A phenylalanine projects from a loop in this site on a cyclophilin TM1367-like domain-containing protein from unclassified Euryarchaeota, and both chains of an antibody Fv reach toward it. All structures and binding changes here are computational predictions, not laboratory observations.

Target: MRSEEMAHVRISFRDGPQVTVEIRDEKTASVRALVDKLPFKSKAQTWGDEVYFSVPFHAPREQDSRMEMEVGEVAFWPDGDAIALFFGPTPISEGLAPMAFSPCNILGRVVGNPAVLKQVKPGTPLEVTRA

Starting Fv: VH: EVQLQQSGAELVKPGASVKLSCTASGFSITRKLIHWVKQRPEQGLEWIGRIYVAKGVTKYDPKFQGKATITADTSSNTAYLQLSSLTSEDTAVYYCARLYYSNYWGQGTTLTVSS VL: DIVLTQSQKFMSTSVGDRVSVTCKASQNIFSVFAWYQQKPGQSPKALIYSTDYRLSGVPDRFTGSGSGTDFTLTISNVQSEDLAEYFCQQLNFDFATFGGGTKLEIK

The two are predicted to dock like this:
Amino acid sequence: MRSEEMAHVRISFRDGPQVTVEIRDEKTASVRALVDKLPFKSKAQTWGDEVYFSVPFHAPREQDSRMEMEVGEVAFWPDGDAIALFFGPTPISEGLAPMAFSPCNILGRVVGNPAVLKQVKPGTPLEVTRA
Amino acid sequence: EVQLQQSGAELVKPGASVKLSCTASGFSITRKLIHWVKQRPEQGLEWIGRIYVAKGVTKYDPKFQGKATITADTSSNTAYLQLSSLTSEDTAVYYCARLYYSNYWGQGTTLTVSS
Amino acid sequence: DIVLTQSQKFMSTSVGDRVSVTCKASQNIFSVFAWYQQKPGQSPKALIYSTDYRLSGVPDRFTGSGSGTDFTLTISNVQSEDLAEYFCQQLNFDFATFGGGTKLEIK
């Protein structure tokens, strides 16, 4: 299917929330790599108000990568081959906005309230699928 | 203005313990990582460990396990480094710092361990 | 355990030159790599974060590069105020490690 009006990814945490991510329109290397590898399983980790998990792909740092994030953003972390979901400050944030550990490639945003991610515990199994 | 103000120089005897302090101004340490770094001229910079203050979670270089204890007090906005069973190898300058993209280091505290 | 090796402890150069400080990590693990400058009598200062990300206020004559286990800090058009010791650092969420340092002397 080449209809790319909107792409959505579902992240389902065992005994936890099911989160929908609206993927950005731009077909960046990170977006393509994610889509090509769906579906896959991983395990959650946390770092302040960030949930992240390893992914079975790599992409290089992109031109618009950044460390400063907005609440609800979802990004690929090239230095760790992981997807991160930001829902508040991290341990290196200067204020209330999330700050990534190092520059991340933007993938999209959580649909709805990202604060549900607060209930995710380290080690929680998860699955990433097309929505 | 962001600053990390460290306690003054210490002269202590072998076998004693010492507790060094690092008081932050211009920001709250509560949701921050505070690192401690040791420097001897021949050894350069040695990372001791860090604390994520909000959760009280510490990590240490294995070399400093049992030697160093990192704590913090959010009400005084101060992080601490306690060093036990002091020997001459502990004579050094000790820095507290925010690392990564932040460039905030304390001025250093000189610890001299002498009989 | 990770060991960072800066094979040259001393380097000598002249104003206007280009110099490169190298650092080799003993292991290739998920981490970021940074460079610090320490001028005589001062606390260390971060220059480069995440291999090649120059921090705010750092002159553009300082550049970082590398991948895997091999990393380089390059100083182009060296200035007299670049007299300092330079340290590499590897860190992740749990740990950090510094290299042994390279002292840069200006003739």

Numbering is sequential along each chain. Binder residues carry VH or VL; all others belong to the target.

That phenylalanine, Phe101, lies against VH Tyr100 and several VL side chains, including VL Phe93, which also meets the target's Trp47, Tyr52 and Trp77. VH Arg98 pairs with Glu94, and VL Asp52 with Arg61. Each variant is built on the current lead, initially this Fv, and compared with it.

With proline in place of VL Asp52 and tyrosine in place of VL Leu91, predicted affinity falls sharply. Proline cannot keep the salt bridge to Arg61, and tyrosine may crowd Phe101 where leucine fits. The variant has no reliable pose, so both explanations are inferences.

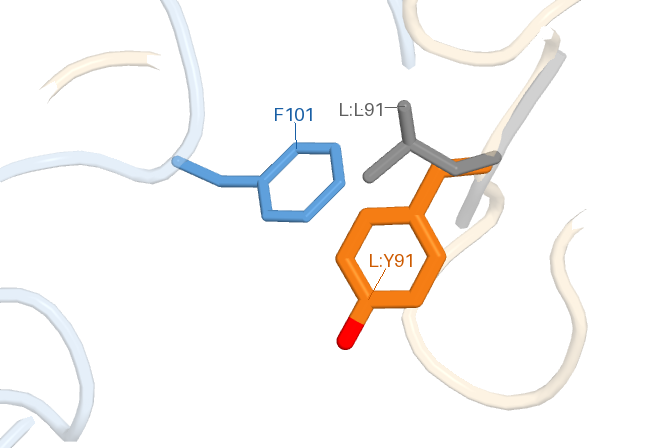
Tyrosine in place of VL Leu91, overlaid on the earlier pose beside Phe101, with the old side chain gray, the new one orange and the target blue. The close-ups each come from a single predicted structure, whose polar contacts are dashed; the description keeps to bonds found in a majority of the models.

Phenylalanine in place of VH Arg31 and valine in place of VH Tyr101 make the modelled interaction much weaker. The arginine only grazes the target, but the tyrosine lies against Met67, Ile92, Glu94 and Met99, hydrogen-bonding to Glu94 and the Ile92 backbone. Valine probably lacks that reach, though its placement is uncertain.

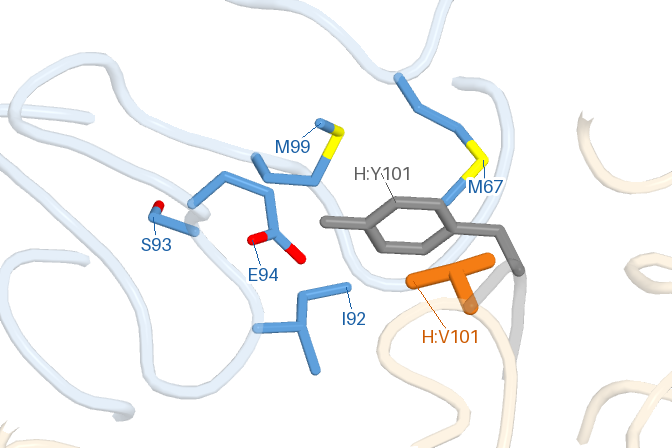
Valine in place of VH Tyr101, near Met67, Ile92, Glu94 and Met99.

Given aspartate in place of VH Tyr52 and isoleucine in place of VL Asp52, the modelled interface deteriorates severely. No dependable pose emerges. A ring resting on Pro91 becomes a charge, and Arg61 again loses its acidic partner; either could be costly.

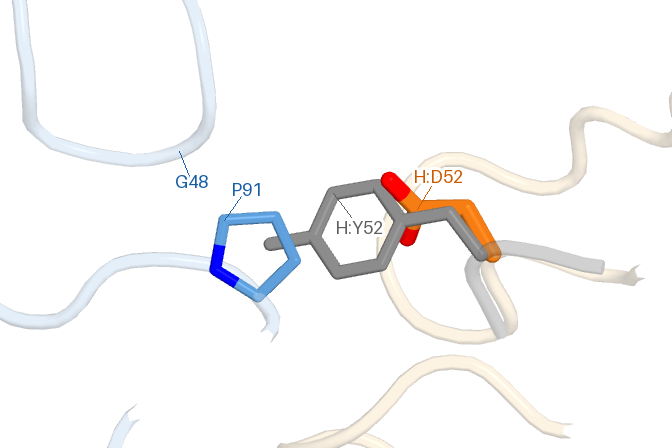
Aspartate in place of VH Tyr52, overlaid on the earlier pose near Gly48 and Pro91.

Next come asparagine in place of VH Ser102 and tryptophan in place of VL Tyr53, and predicted affinity rises. Asparagine keeps the hydrogen bond to Glu94, while the larger ring extends from Pro103 onto Arg61 and Met67. This may offset losses nearby: VH Tyr101 gives up its bond to Ile92 and its packing against Glu94, and VL Tyr49 its packing against Phe101. This variant becomes the current lead.

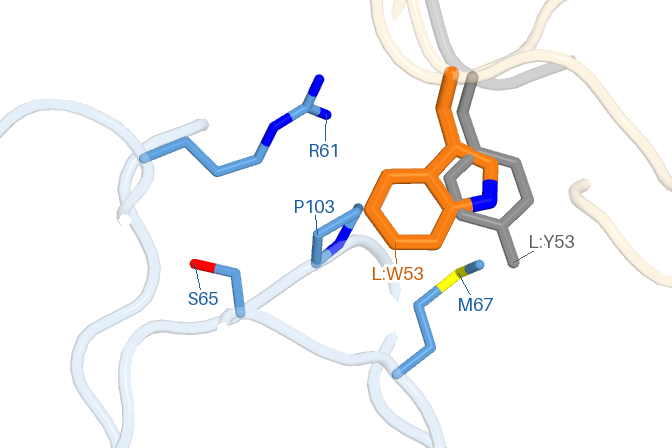
Tryptophan in place of VL Tyr53, with Arg61, Met67 and Pro103.

Serine in place of VH Tyr101 and methionine in place of VL Phe30 leave predicted affinity essentially unchanged. Serine holds Met67 but loses Met99, and methionine, like the phenylalanine here, only brushes the loop around Asp79. Neither ring seems essential in this background, but the mutations are not kept.

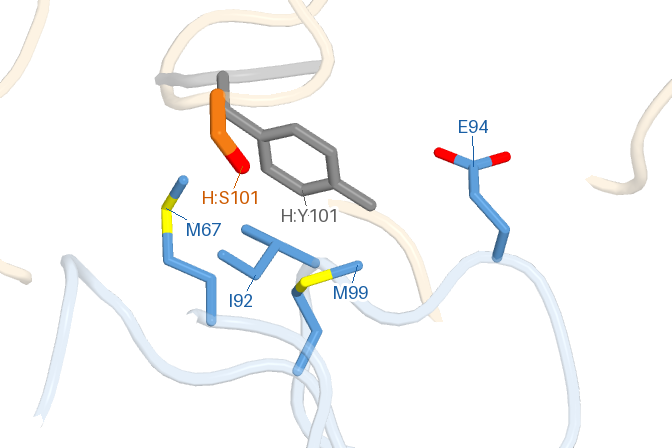
Serine in place of VH Tyr101, with Met67, Ile92, Glu94 and Met99.

With arginine in place of VH Tyr100 and leucine in place of VL Phe93, the modelled interaction gets far weaker. Both original rings touch Phe101, the tyrosine also meeting Ile92 and the phenylalanine the target's Trp47, Tyr52 and Trp77. A charge may suit this nonpolar patch poorly, but there is no trustworthy pose to check.

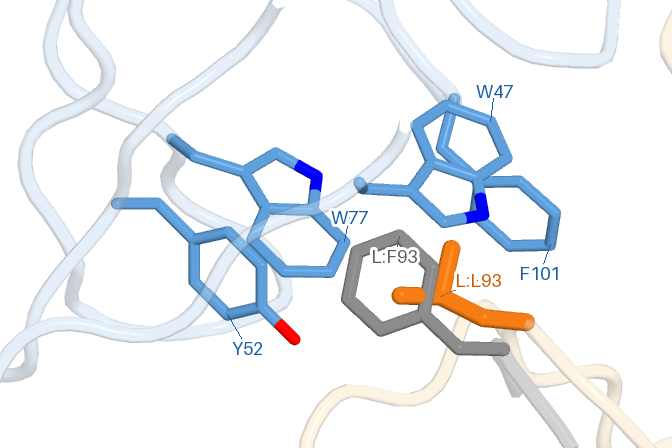
Leucine in place of VL Phe93, facing the target's Trp47, Tyr52, Trp77 and Phe101.

Serine in place of VH Thr30 and isoleucine in place of VL Trp53 improve the modelled interface. Neither residue at VH 30 has a lasting contact, and isoleucine keeps Pro103 while releasing Arg61 and Met67, so the local contacts do not explain the gain. Elsewhere, VH Tyr100 leaves Ile92 and takes over hydrogen bonding to the Phe101 backbone from VL Tyr49, and VL Phe30 settles onto Gly80. Both mutations enter the current lead.

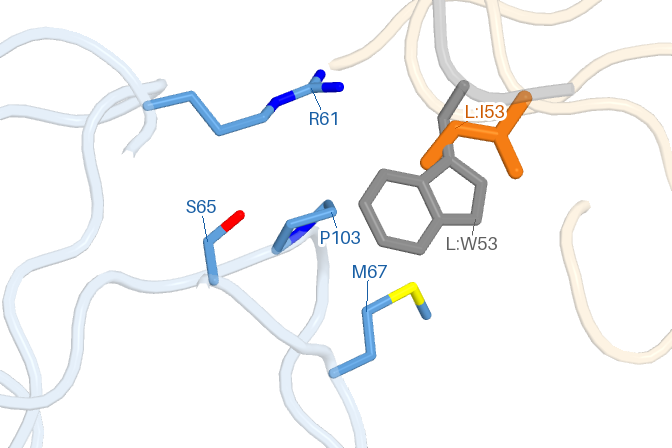
Isoleucine in place of VL Trp53, with Arg61, Met67 and Pro103.

For isoleucine in place of VL Tyr49 and methionine in place of VL Phe93, the modelled interaction gets stronger. The framework isoleucine retains Met67, methionine retains the whole aromatic cluster, and VH Tyr101 regains Ile92. A flexible, sulfur-containing chain may fit the rings more comfortably, though neither mutation is tested alone. Both are carried forward.

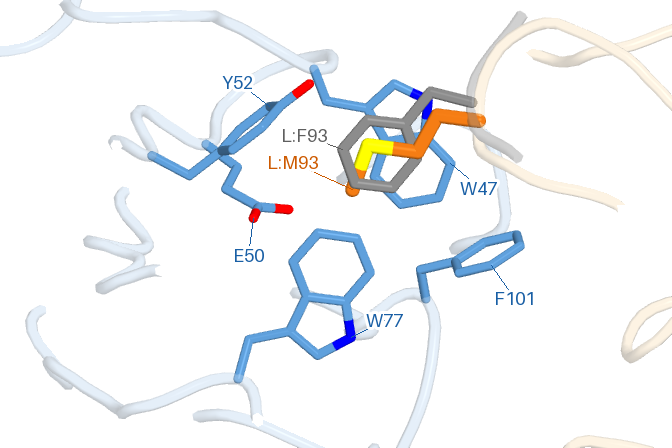
Methionine in place of VL Phe93, among the target's Trp47, Tyr52, Trp77 and Phe101.

With glycine in place of VL Phe30 and histidine in place of VL Met93, predicted affinity falls steeply. Glycine uncovers Gly80, and the more polar histidine misses the target's Tyr52. VH Tyr100 also lets go of Phe101, and VH Tyr101 of Ile92, suggesting that the disturbance spreads across both chains.

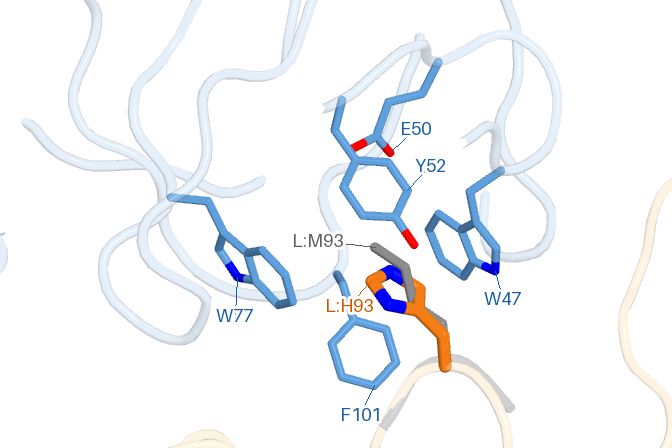
Histidine in place of VL Met93, with the target's Trp47, Tyr52, Trp77 and Phe101.

Glycine in place of VL Phe30, now with tryptophan in place of VL Ile53, greatly weakens the modelled interaction. Tryptophan reaches only Pro103, as isoleucine does, while glycine loses Gly80 and merely skims Asp79. The glycine shared with the previous variant is a plausible cause, perhaps by loosening CDR-L1.

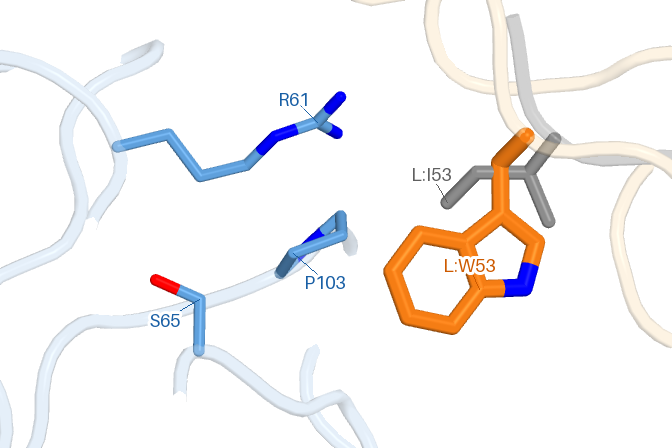
Tryptophan in place of VL Ile53, near Arg61, Ser65 and Pro103.

When the variant carries alanine in place of VH Tyr101 and histidine in place of VL Met93, the modelled interface deteriorates. Alanine scarcely reaches Met67 and loses Ile92 and Met99. Histidine keeps all of methionine's partners this time, and VH Leu33 gains a hydrogen bond between its backbone and that of Pro91, apparently too little to make up for reduced nonpolar packing.

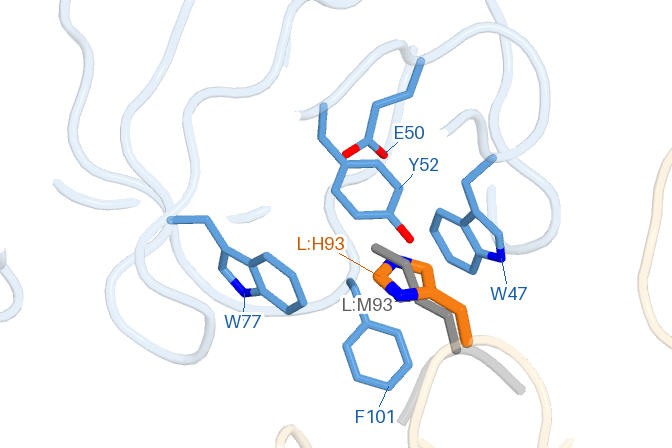
Histidine in place of VL Met93, beside the target's Trp47, Glu50, Tyr52, Trp77 and Phe101.

Phenylalanine in place of VH Tyr100 and methionine in place of VL Phe30 bring a large fall in predicted affinity. Without its hydroxyl, the VH ring cannot bond to the Phe101 backbone and hardly touches that residue. Methionine spreads from Gly80 onto the target's Tyr52, Ser54 and Trp77, but VH Tyr101 loses Ile92 and Met99, and the current lead's salt bridge from VH Arg31 to Asp49 breaks. Since this methionine is tolerated in an earlier pairing, the missing hydroxyl is the likelier cause.

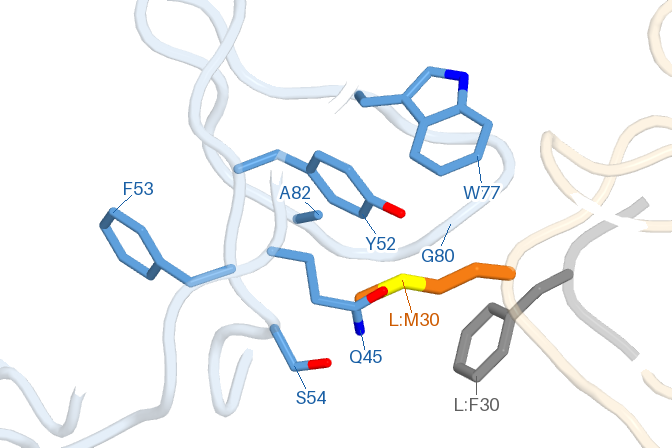
Methionine in place of VL Phe30, near the target's Tyr52, Ser54, Trp77 and Gly80.

With glycine in place of VH Tyr52 and tyrosine in place of VH Asn102, the modelled interaction becomes much weaker. Glycine has no side chain to lay on Pro91. Tyrosine may be too bulky where asparagine nestles against Ile92, bonding to its backbone and to Glu94, but the new pose is too uncertain to tell.

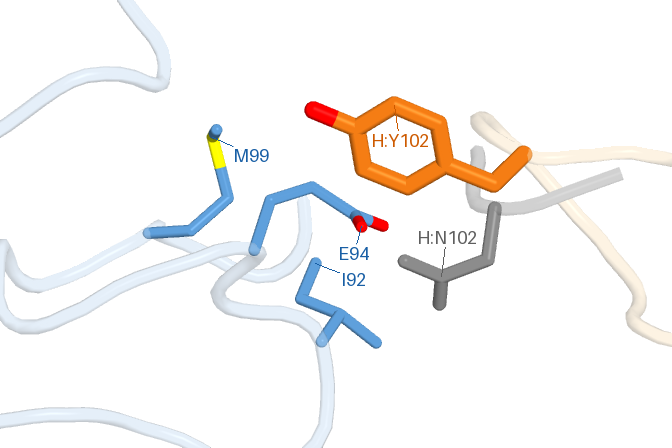
Tyrosine in place of VH Asn102, with Ile92, Glu94 and Met99.

Proline in place of VH Leu33 and glutamate in place of VH Tyr100 make the modelled interface deteriorate drastically. The pose shifts, and these positions leave Pro91 and Phe101, respectively, for Ile92. New contacts, including a salt bridge from VH Lys32 to Glu94, seem unable to replace the Phe101 hydrogen bond, the Asp49 salt bridge and the packing of VH Tyr101 against Ile92 and Met99.

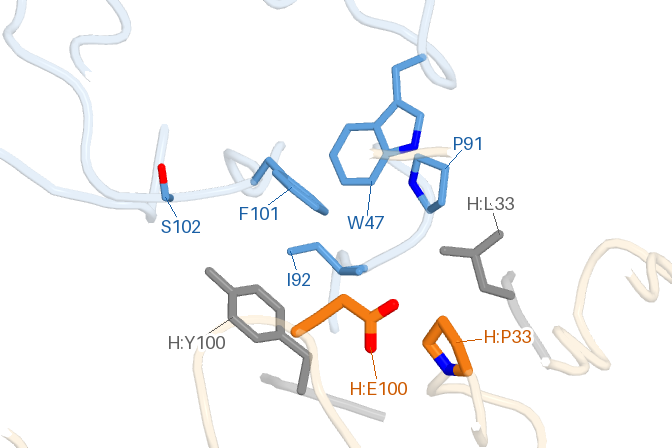
Glutamate in place of VH Tyr100 and proline in place of VH Leu33, with Trp47, Pro91, Ile92 and Phe101.

The best design overall carries VH Ser30, VH Asn102, VL Ile49, VL Ile53 and VL Met93. Its predicted affinity is far above that of the starting Fv, and its interface is modelled with confidence.

Final Fv: VH: EVQLQQSGAELVKPGASVKLSCTASGFSISRKLIHWVKQRPEQGLEWIGRIYVAKGVTKYDPKFQGKATITADTSSNTAYLQLSSLTSEDTAVYYCARLYYNNYWGQGTTLTVSS VL: DIVLTQSQKFMSTSVGDRVSVTCKASQNIFSVFAWYQQKPGQSPKALIISTDIRLSGVPDRFTGSGSGTDFTLTISNVQSEDLAEYFCQQLNMDFATFGGGTKLEIK

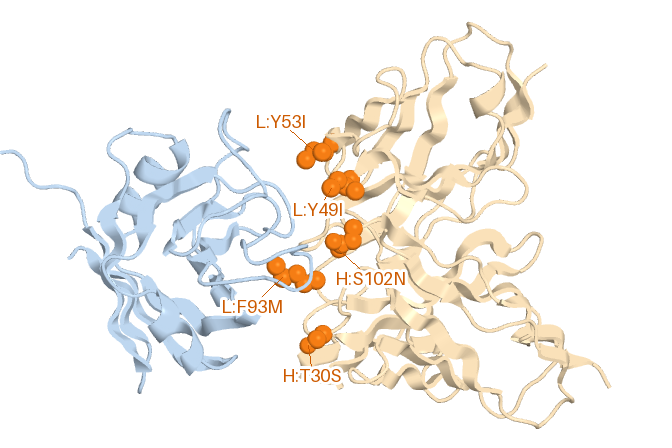
The final complex, with the target pale blue, the binder pale orange and side chains that differ from the start as orange spheres.

Because the mutations come in pairs, preferences at single positions remain inferences. The predictions favor nonpolar cover for the aromatic cluster: methionine at VL 93, with VL Val32 and VL Leu91 against Phe101, and tyrosine at VH 100 to bond to its backbone. Isoleucines suffice at VL 49 and VL 53 for Met67 and Pro103, while VL Phe30 covers Gly80. Along the loop from Pro91 to Glu94, they favor packing by VH Leu33, VH Tyr52 and the less strictly required VH Tyr101, plus a compact hydrogen-bonding residue such as asparagine at VH 102. Complementary charges complete the site: VH Arg31 for Asp49, VH Arg98 for Glu94 and VL Asp52 for Arg61.

The predictions disfavor variants that remove the VL 52 acid, replace VH Tyr100, strip the ring from VH 52, or put glycine at VL 30 or histidine at VL 93. Added bulk and extra contacts alone are no reliable route to a better modelled interface.